The starting design was a nanobody that lay against a mostly helical surface of a DUF222 domain-containing protein from Solirubrobacterales (the sequence used may be just one domain of it).

Target: MDGLQMTTPGPQHLRALERANRVRLARAELKRRIADGEVSAAEVLLSSPWEASSMAIGDVLMSQRRWGSTRCRKFLAMFRLAETKSVGSLTERQRHALAAQLDAHASIERGACRIDVAPELVSA

Starting nanobody: EVQLVESGGGVVQPGGSLRLSCAASGSVSIIYSMAWYRQAPGKQRELVALILPDGSTFSADSVKGRFTISRVNAKDTVYLQMNSLRPEDTALYYCYMLTRRGKSGSSYWGQGTLVTVSS

Backbone model:
């Protein structure tokens, strides 16, 4: 007796597979946009777009150029946050604090071009 | 145009205290966050303490319990109370302010005030 329904998955199963694939592709695209500077990590943490909600904050941070695990851990230690905490589980206070520090960090990295040269740190 | 002016730096012995202040001058729109950073010789600039508009604060572990960031309701002024100072706290301390107006955010840095802790 074939107890399995091997012809096609049911509608619930198919929707779950489709949703998982959409999330995976959207996250890959978001990481690329962060690396290319099309969207800032601060903006992602503040807005918590649907594809980022279940991402670890460490993954968002390390999508930035020159951000490895050491820099990420030092940054998050200030806020007593684990790298594995999801973006969607951040409180509003945490989102604003992380974003503010990310804006300052970006401004420091542009110091060779004068601090006022890049006033749109978060919106880039 | 906004300019940040730090004051309160100086030379102090270990265990001593200093109070840094930072005042913004000019037309300031909505202040989003204010912070103190420091840079010791040969090191990268690092966050010391951060204060958000709702008054919540965060401090680096190296200064926790010793340094307190605060803001008075007389707007555009932030303080850093530094107690139990140690030689490793010797650095140039910078005031930082982030403002926002719609999509236009602006970062401002002071020129720094020197704190030297030595016996």
């Amino acid at each position: 007796m074939d107890g399995l329904q091997m012809t096609t998955p049911g509608p619930q199963h198919l929707r779950a597979l489709e949703r998982a694939n959409r999330v995976r592709l959207a996250r890959a695209e978001l990481k690329r946009r962060i690396a290319d500077g099309e969207v800032s990590a601060a903006e992602v943490l503040l807005s918590s777009p649907w594809e980022a909600s279940s991402m670890a904050i460490g993954d968002v941070l390390m999508s930035q150029r020159r951000w490895g695990s050491t820099r990420c851990r030092k940054f998050l230690a200030m806020f007593r946050l684990a790298e594995t905490k999801s973006v969607g589980s951040l409180t509003e206070r945490q989102r604003h604090a992380l974003a503010a520090q990310l804006d300052a960090h970006a401004s420091i990295e542009r110091g060779a071009c004068r601090i006022d040269v890049a006033p749109e740190l978060v919106s880039a | 145009e906004v300019q940040l002016v730090e004051s309160g730096g100086g030379v102090v012995q270990p265990g001593g205290s200093l109070r840094l202040s930072c005042a913004a001058s000019g037309s300031v729109s909505i202040i989003y966050s204010m912070a103190w950073y420091r840079q010791a010789p040969g090191k990268q600039r690092e966050l010391v303490a951060l204060i958000l508009p709702d008054g919540s604060t965060f401090s680096a572990d190296s200064v926790k319990g010793r340094f307190t960031i605060s803001r008075v309701n007389a707007k555009d002024t932030v303080y850093l109370q530094m107690n139990s100072l140690r030689p490793e706290d010797t650095a140039l301390y910078y005031c930082y302010m982030l403002t926002r107006r719609g999509k236009s955010g602006s970062s401002y840095w002071g020129q720094g005030t020197l704190v030297t802790v030595s016996s």

Numbering is sequential along each chain, with no antibody scheme applied. The structures and all effects on binding come from computational prediction, and none was measured.

The nanobody straddled the target helix carrying Arg93 to Ile108. In CDR1, Tyr32 hydrogen-bonded to target His96. In CDR2, Leu50 and Leu52 covered target Ala97, Ser56 met target Arg93, and Phe58 reached target Met78 and Phe79. In CDR3, Tyr96 and Leu98 rested on target Ala104 and Ala100, while Arg100 formed a salt bridge with target Asp103. The framework added hydrogen bonds from Tyr37 to target Gln101 and from Trp109 to target Ser107.

Each variant was built on the best design so far, called the parent, and compared with it. Mutations are always in the nanobody.

The first variant had asparagine in place of Leu52 and arginine in place of Ser107, and predicted affinity decreased sharply. Leu52 had covered target His96 and Ala97, whereas the nanobody's Ser107 only grazed the target. The variant could not be placed reliably, so lost hydrophobic contact is only a possible explanation.

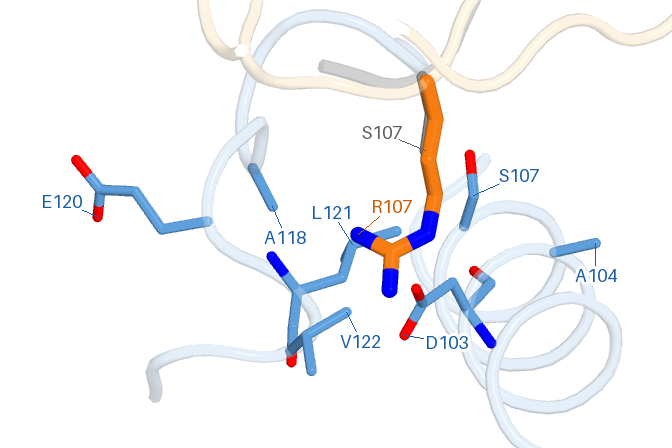
Arginine in place of nanobody Ser107, overlaid on the parent's pose near target Asp103, Ala104 and Ser107, with the old side chain gray, the new one orange and target residues blue. The close-ups each come from a single predicted structure, whose polar contacts are dashed; the text follows the consensus of the predictions, so the two can differ.

Tryptophan in place of Leu52, glutamate in place of Asp54 and isoleucine in place of Arg100 came out far behind in the prediction. No dependable pose emerged. The indole may have been too bulky beside target Ala97, but the salt bridge to target Asp103 was removed too.

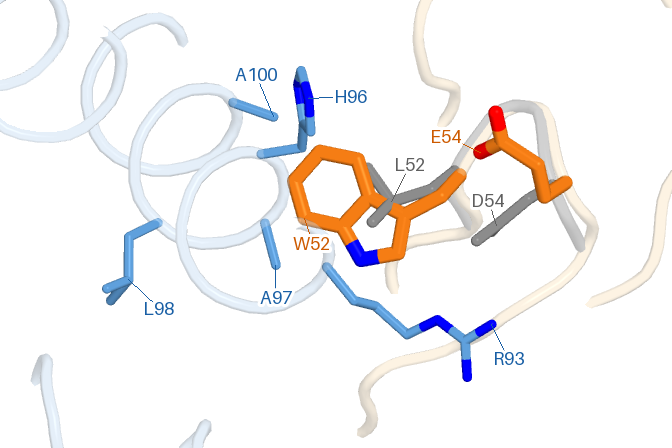
Tryptophan at 52 and glutamate at 54, overlaid on the parent's pose near target Arg93, His96 and Ala97.

Methionine in place of Tyr32, with isoleucine in place of Asp54, was predicted to weaken binding greatly. Methionine cannot reproduce the tyrosine's hydrogen bond to target His96, and Asp54 had no regular partner at this stage. With the new pose uncertain, the cause stayed open.

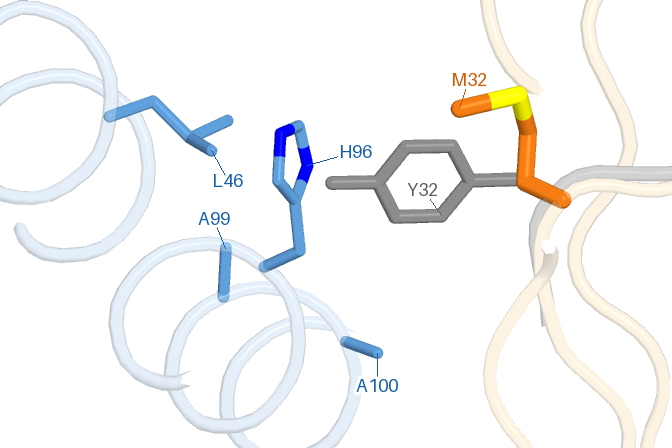
Methionine at 32, overlaid on the parent's pose near target His96 and Ala100.

Next came glycine in place of Pro53, lysine in place of Ser56 and alanine in place of Ser106. Predicted affinity fell steeply, and no clear pose was found. Only Ser56 had touched the target, at Arg93, where lysine would bring two positive charges together. Glycine may also have loosened CDR2.

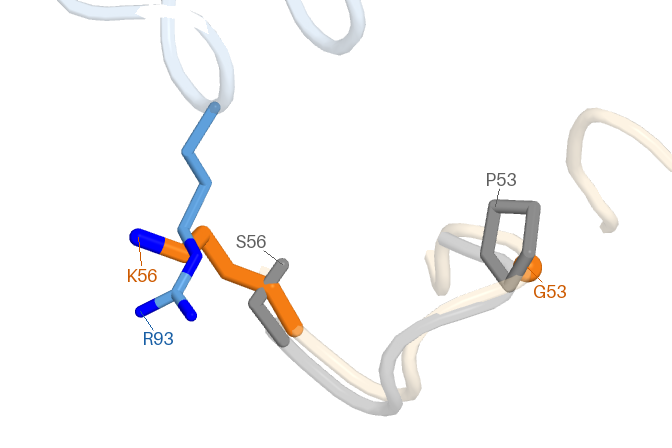
Lysine at 56 and glycine at 53, overlaid on the parent's pose near target Arg93.

With aspartate in place of Arg100 and asparagine in place of Gly105, predicted affinity decreased. The salt bridge to target Asp103 disappeared, the nanobody shifted, and neither new residue found a lasting contact. A negative charge probably suited the neighborhood of that target aspartate poorly.

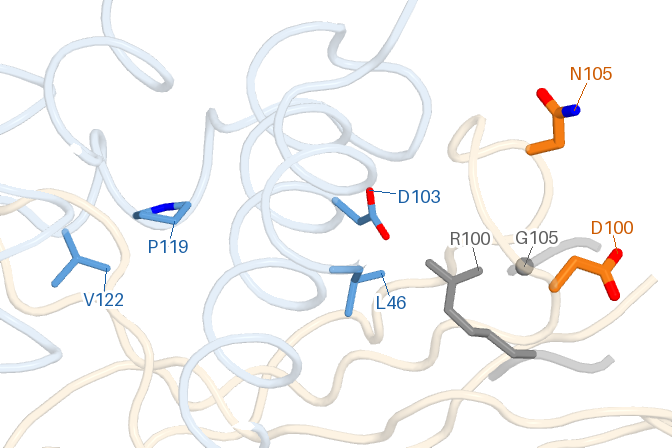
Aspartate at 100 and asparagine at 105, with target Leu46 and Asp103.

Tyrosine in place of Leu50 and phenylalanine in place of Leu52 left the variant far behind in the prediction. Both leucines had lain against target Ala97. The variant's placement was unreliable, but two aromatic rings could well have crowded so close an approach to the helix.

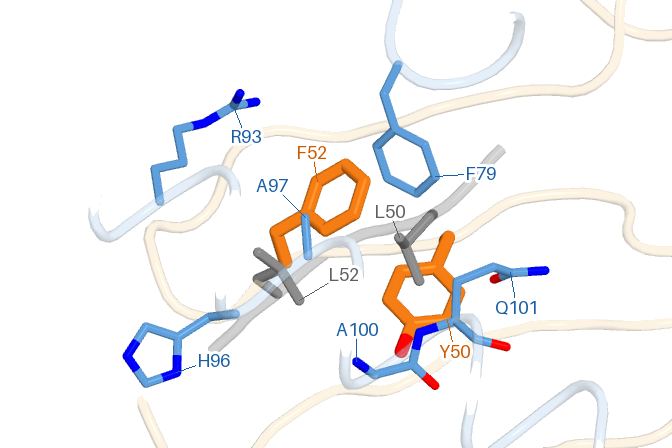
Tyrosine at 50 and phenylalanine at 52 around target His96, Ala97 and Gln101.

Lysine in place of both Leu50 and Arg100 brought a large decrease in predicted affinity, with no trustworthy pose. Lysine at 100 could in principle still pair with target Asp103. Suspicion therefore leans toward position 50, where a charge replaced a hydrophobic contact with target Ala97.

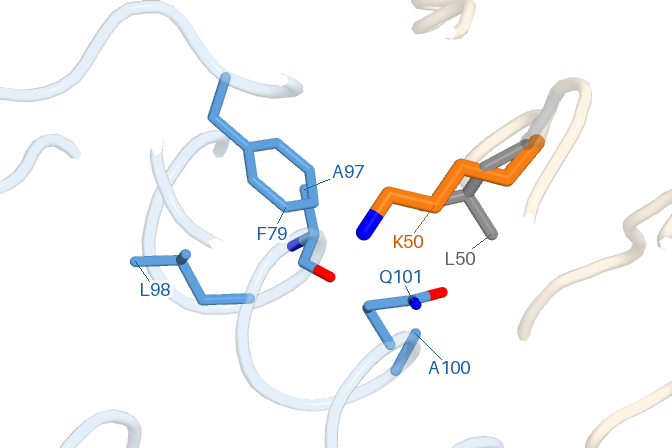
Lysine at 50, overlaid on the parent's pose near target Phe79, Ala97 and Gln101.

Arginine in place of Tyr32, together with tyrosine in place of Leu50, was predicted to weaken binding severely. This disturbed the contacts with target His96 and Ala97 at once, and without a settled pose their effects could not be told apart.

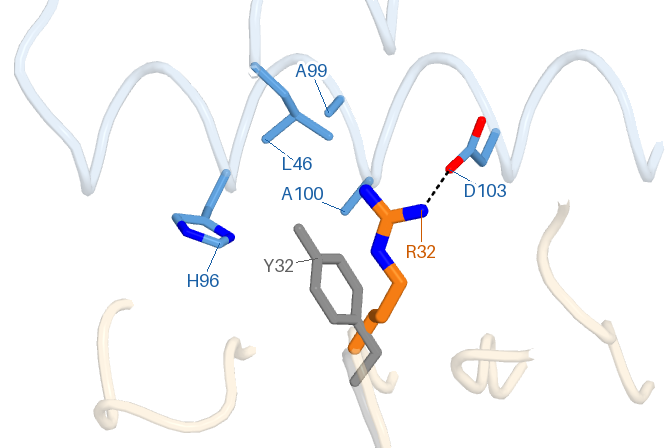
Arginine at 32 near target His96, Ala100 and Asp103.

A variant with tyrosine in place of Asp54, glutamate in place of Gly105 and alanine in place of Ser107 came out far behind in the prediction. It had no reliable pose. None of the old residues had made more than a glancing contact, so the contacts do not explain the result.

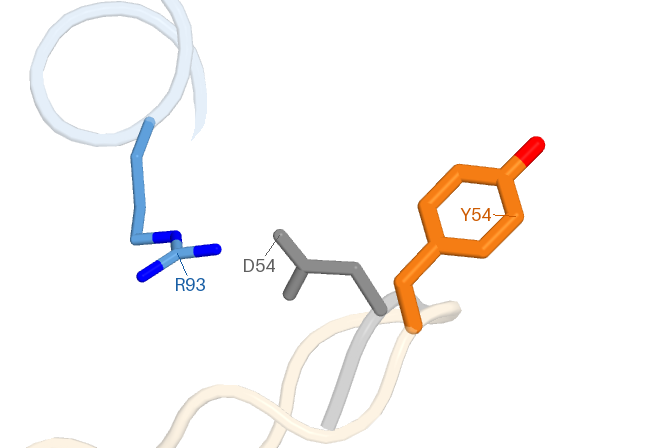
Tyrosine at 54, overlaid on the parent's pose near target Arg93.

Leucine in place of Phe58 and tyrosine in place of Leu98 increased predicted affinity, and this variant became the parent. Leu58 touched only target Phe79, while Tyr98 extended the old contact with target Ala100 and Asp103 to His96 and Ala99. Small alanines leave a flat patch on a helix, which plausibly suited the ring, though neither mutation was tested alone.

The nanobody also shifted. Ser33 took over from Tyr32 as hydrogen-bond partner to target His96, Pro53 moved against that histidine, and Leu52 reached target Arg93. Arg100 left target Asp103 and now paired with target Glu92.

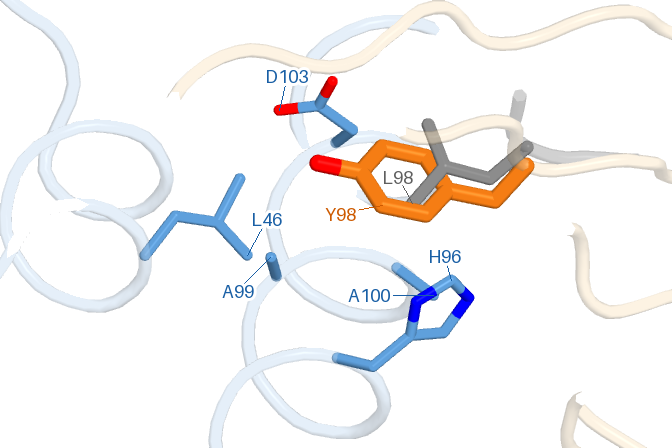
Tyrosine at 98 with target His96, Ala99, Ala100 and Asp103, the old nanobody overlaid on the new pose.

Isoleucine in place of Leu58, phenylalanine in place of Tyr96 and arginine in place of Lys103 were predicted to weaken binding. Ile58 added target Met78, and Arg103 hydrogen-bonded to the backbone of target Leu46. However, Phe96 lacked the hydroxyl that had bonded to the backbone of target Ala100 and Ala104. The pose moved, and Ser33, Pro53 and Tyr98 lost their hold on target His96. These losses apparently outweighed the gains.

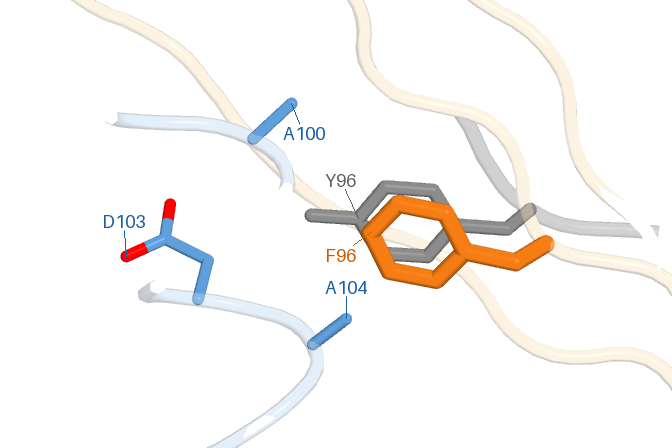
Phenylalanine at 96 beside target Ala100, Asp103 and Ala104.

Phenylalanine in place of Tyr98, with isoleucine in place of Arg100, came out ahead in the prediction and was carried forward. Phe98 stayed over target Ala99, Ala100 and Asp103 and reached Leu46. Ile100 gave up the salt bridge with target Glu92 and settled against Leu46 and His96, suggesting that hydrophobic contact served this corner well. Nearby, Tyr96 traded its hydrogen bond to the backbone of target Ala104 for one to Asp103. Isoleucine at 100 had also been in the second variant, a reminder that a mutation cannot be judged apart from its companions.

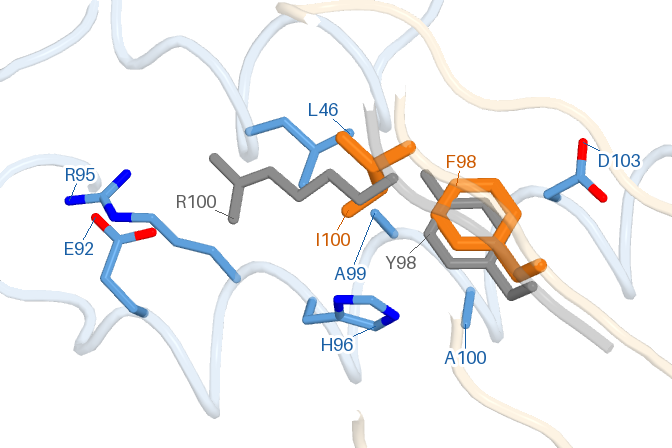
Phenylalanine at 98 and isoleucine at 100 among target Leu46, Glu92, His96 and Ala100.

Predicted affinity decreased with glycine in place of Ser33 and lysine in place of Ile100. Neither new residue held a contact, so the hydrogen bond to target His96 and the hydrophobic cover over Leu46 and His96 both went. The nanobody shifted, and Tyr96 lost its bond to target Asp103. Loosening the grip around the histidine was the likely cost.

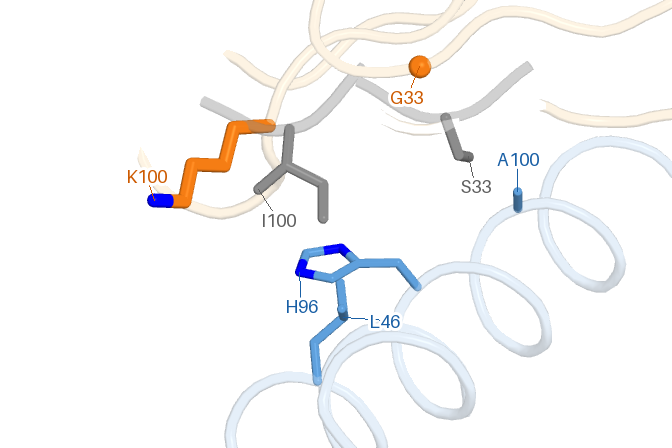
Glycine at 33 and lysine at 100 near target Leu46, His96 and Ala100.

Arginine in place of Leu50 and phenylalanine in place of Tyr96 produced a steep drop in predicted affinity. Arg50 hydrogen-bonded to target Gln101 but abandoned Ala97. Phe96 kept only its contact with target Ala104, losing the bonds to Asp103 and the Ala100 backbone. In the altered pose, Ser33 and Leu52 also left target His96. The new polar contact seems to have been poor compensation.

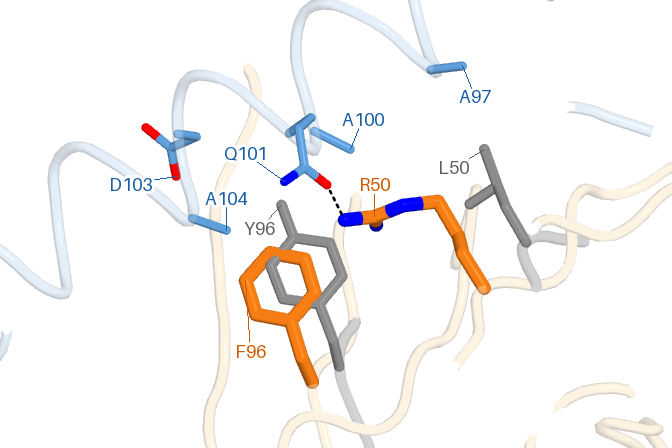
Arginine at 50 and phenylalanine at 96 along target Ala97, Gln101, Asp103 and Ala104.

Lysine in place of Tyr32, tryptophan in place of Asp54 and asparagine in place of Lys103 came out far behind in the prediction. Tyr32 had by now only brushed target His96, and Asn103 kept the old contact with target Ser47. Asp54, though, had acquired a salt bridge with target Arg93. Tryptophan replaced it with broad contact across target Glu92, Arg93 and His96, while Ser33 and Pro53 lost the histidine. The indole may have displaced better interactions than it supplied.

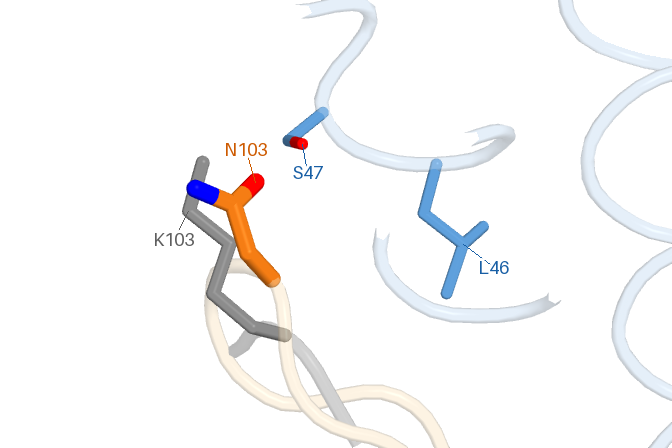
Asparagine at nanobody position 103 beside target Leu46 and Ser47.

Tyrosine in place of Ser56, glycine in place of Ser104 and threonine in place of Gly105 were predicted to strengthen binding, making this the new parent. Ser56 had only skimmed target Arg93, whereas the tyrosine lay against it, as aromatic rings often do with arginine. Gly104 made no regular contact, and Thr105 just grazed target Leu46. Tyr56 is the most visible explanation, but a change in the shape of CDR3 could have contributed.

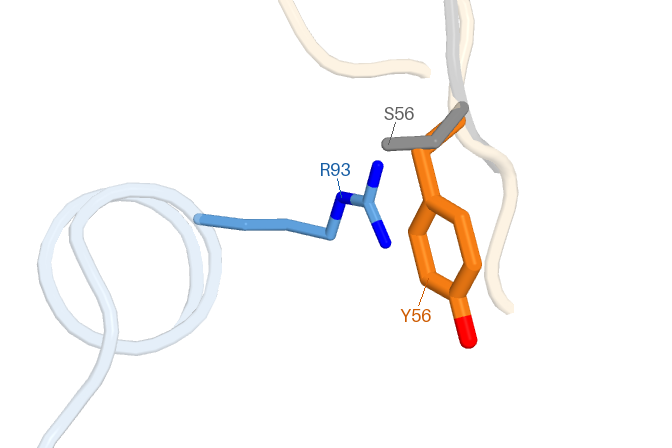
Tyrosine at 56 with target Arg93.

With phenylalanine in place of Ser29, serine in place of Arg101 and alanine in place of Ser106, the design fell behind in the prediction. None of these positions held a target contact before or after. Yet the pose changed, Ser33 and Ile100 no longer nestled against target His96, and Leu52 left target Ala97. The effect was presumably indirect, through loop conformation.

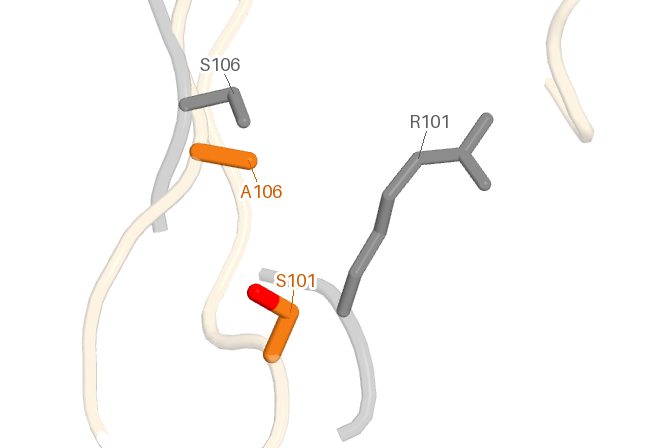
Serine at 101 and alanine at 106, with no target residue close enough to draw.

Glutamate in place of Asp54 and glutamine in place of Tyr96 greatly decreased predicted affinity. Glu54 preserved the salt bridge with target Arg93, which points toward position 96. Glutamine hardly reached target Ala100 and Ala104 and made none of the tyrosine's hydrogen bonds. A new bond from Thr105 to target Asp103 did not make up the difference.

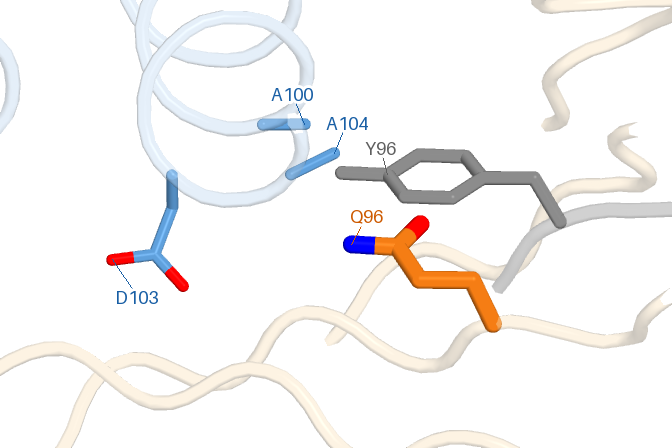
Glutamine at 96 beside target Ala100, Asp103 and Ala104.

The best design was therefore the parent carrying Tyr56, Leu58, Phe98, Ile100, Gly104 and Thr105. It came out far ahead of the start in the prediction, with a confidently modelled interface.

Final nanobody: EVQLVESGGGVVQPGGSLRLSCAASGSVSIIYSMAWYRQAPGKQRELVALILPDGYTLSADSVKGRFTISRVNAKDTVYLQMNSLRPEDTALYYCYMFTIRGKGTSSYWGQGTLVTVSS

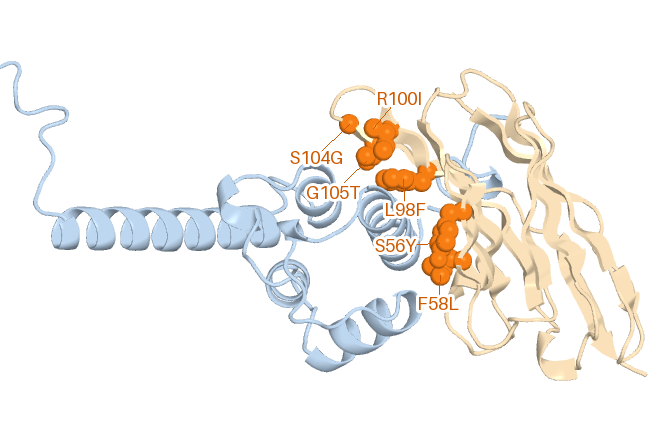
The whole final complex, with the target pale blue, the nanobody pale orange and side chains that differ from the start as orange spheres.

For this target, the predictions favor close, largely hydrophobic cover of the alanine-rich helix, secured by a few polar contacts. Because mutations always came in groups, the preferences at single positions are inferences. Nanobody position 96 appears to need tyrosine, with its ring on target Ala100 and Ala104 and its hydroxyl bonding to Asp103 and the backbone. An aromatic ring at 98 and a hydrophobic residue at 100 suit the patch around target Leu46, His96, Ala99 and Ala100. Leucines at 50 and 52 fit over target Ala97, with Ser33 and Pro53 holding His96. Target Arg93 is well served by aspartate at 54 and tyrosine at 56, and target Met78 and Phe79 by leucine at 58. The framework residues Tyr37, Arg45, Leu47 and Trp109 support the interface around target Gln101 to Ile108, although they were never varied.

The predictions argue against charged or aromatic residues at 50, polar or bulkier ones at 52, aspartate or lysine at 100, and losing either the ring or the hydroxyl of Tyr96. They also favor caution with loop residues that touch nothing, since changing those can unsettle the contacts around target His96.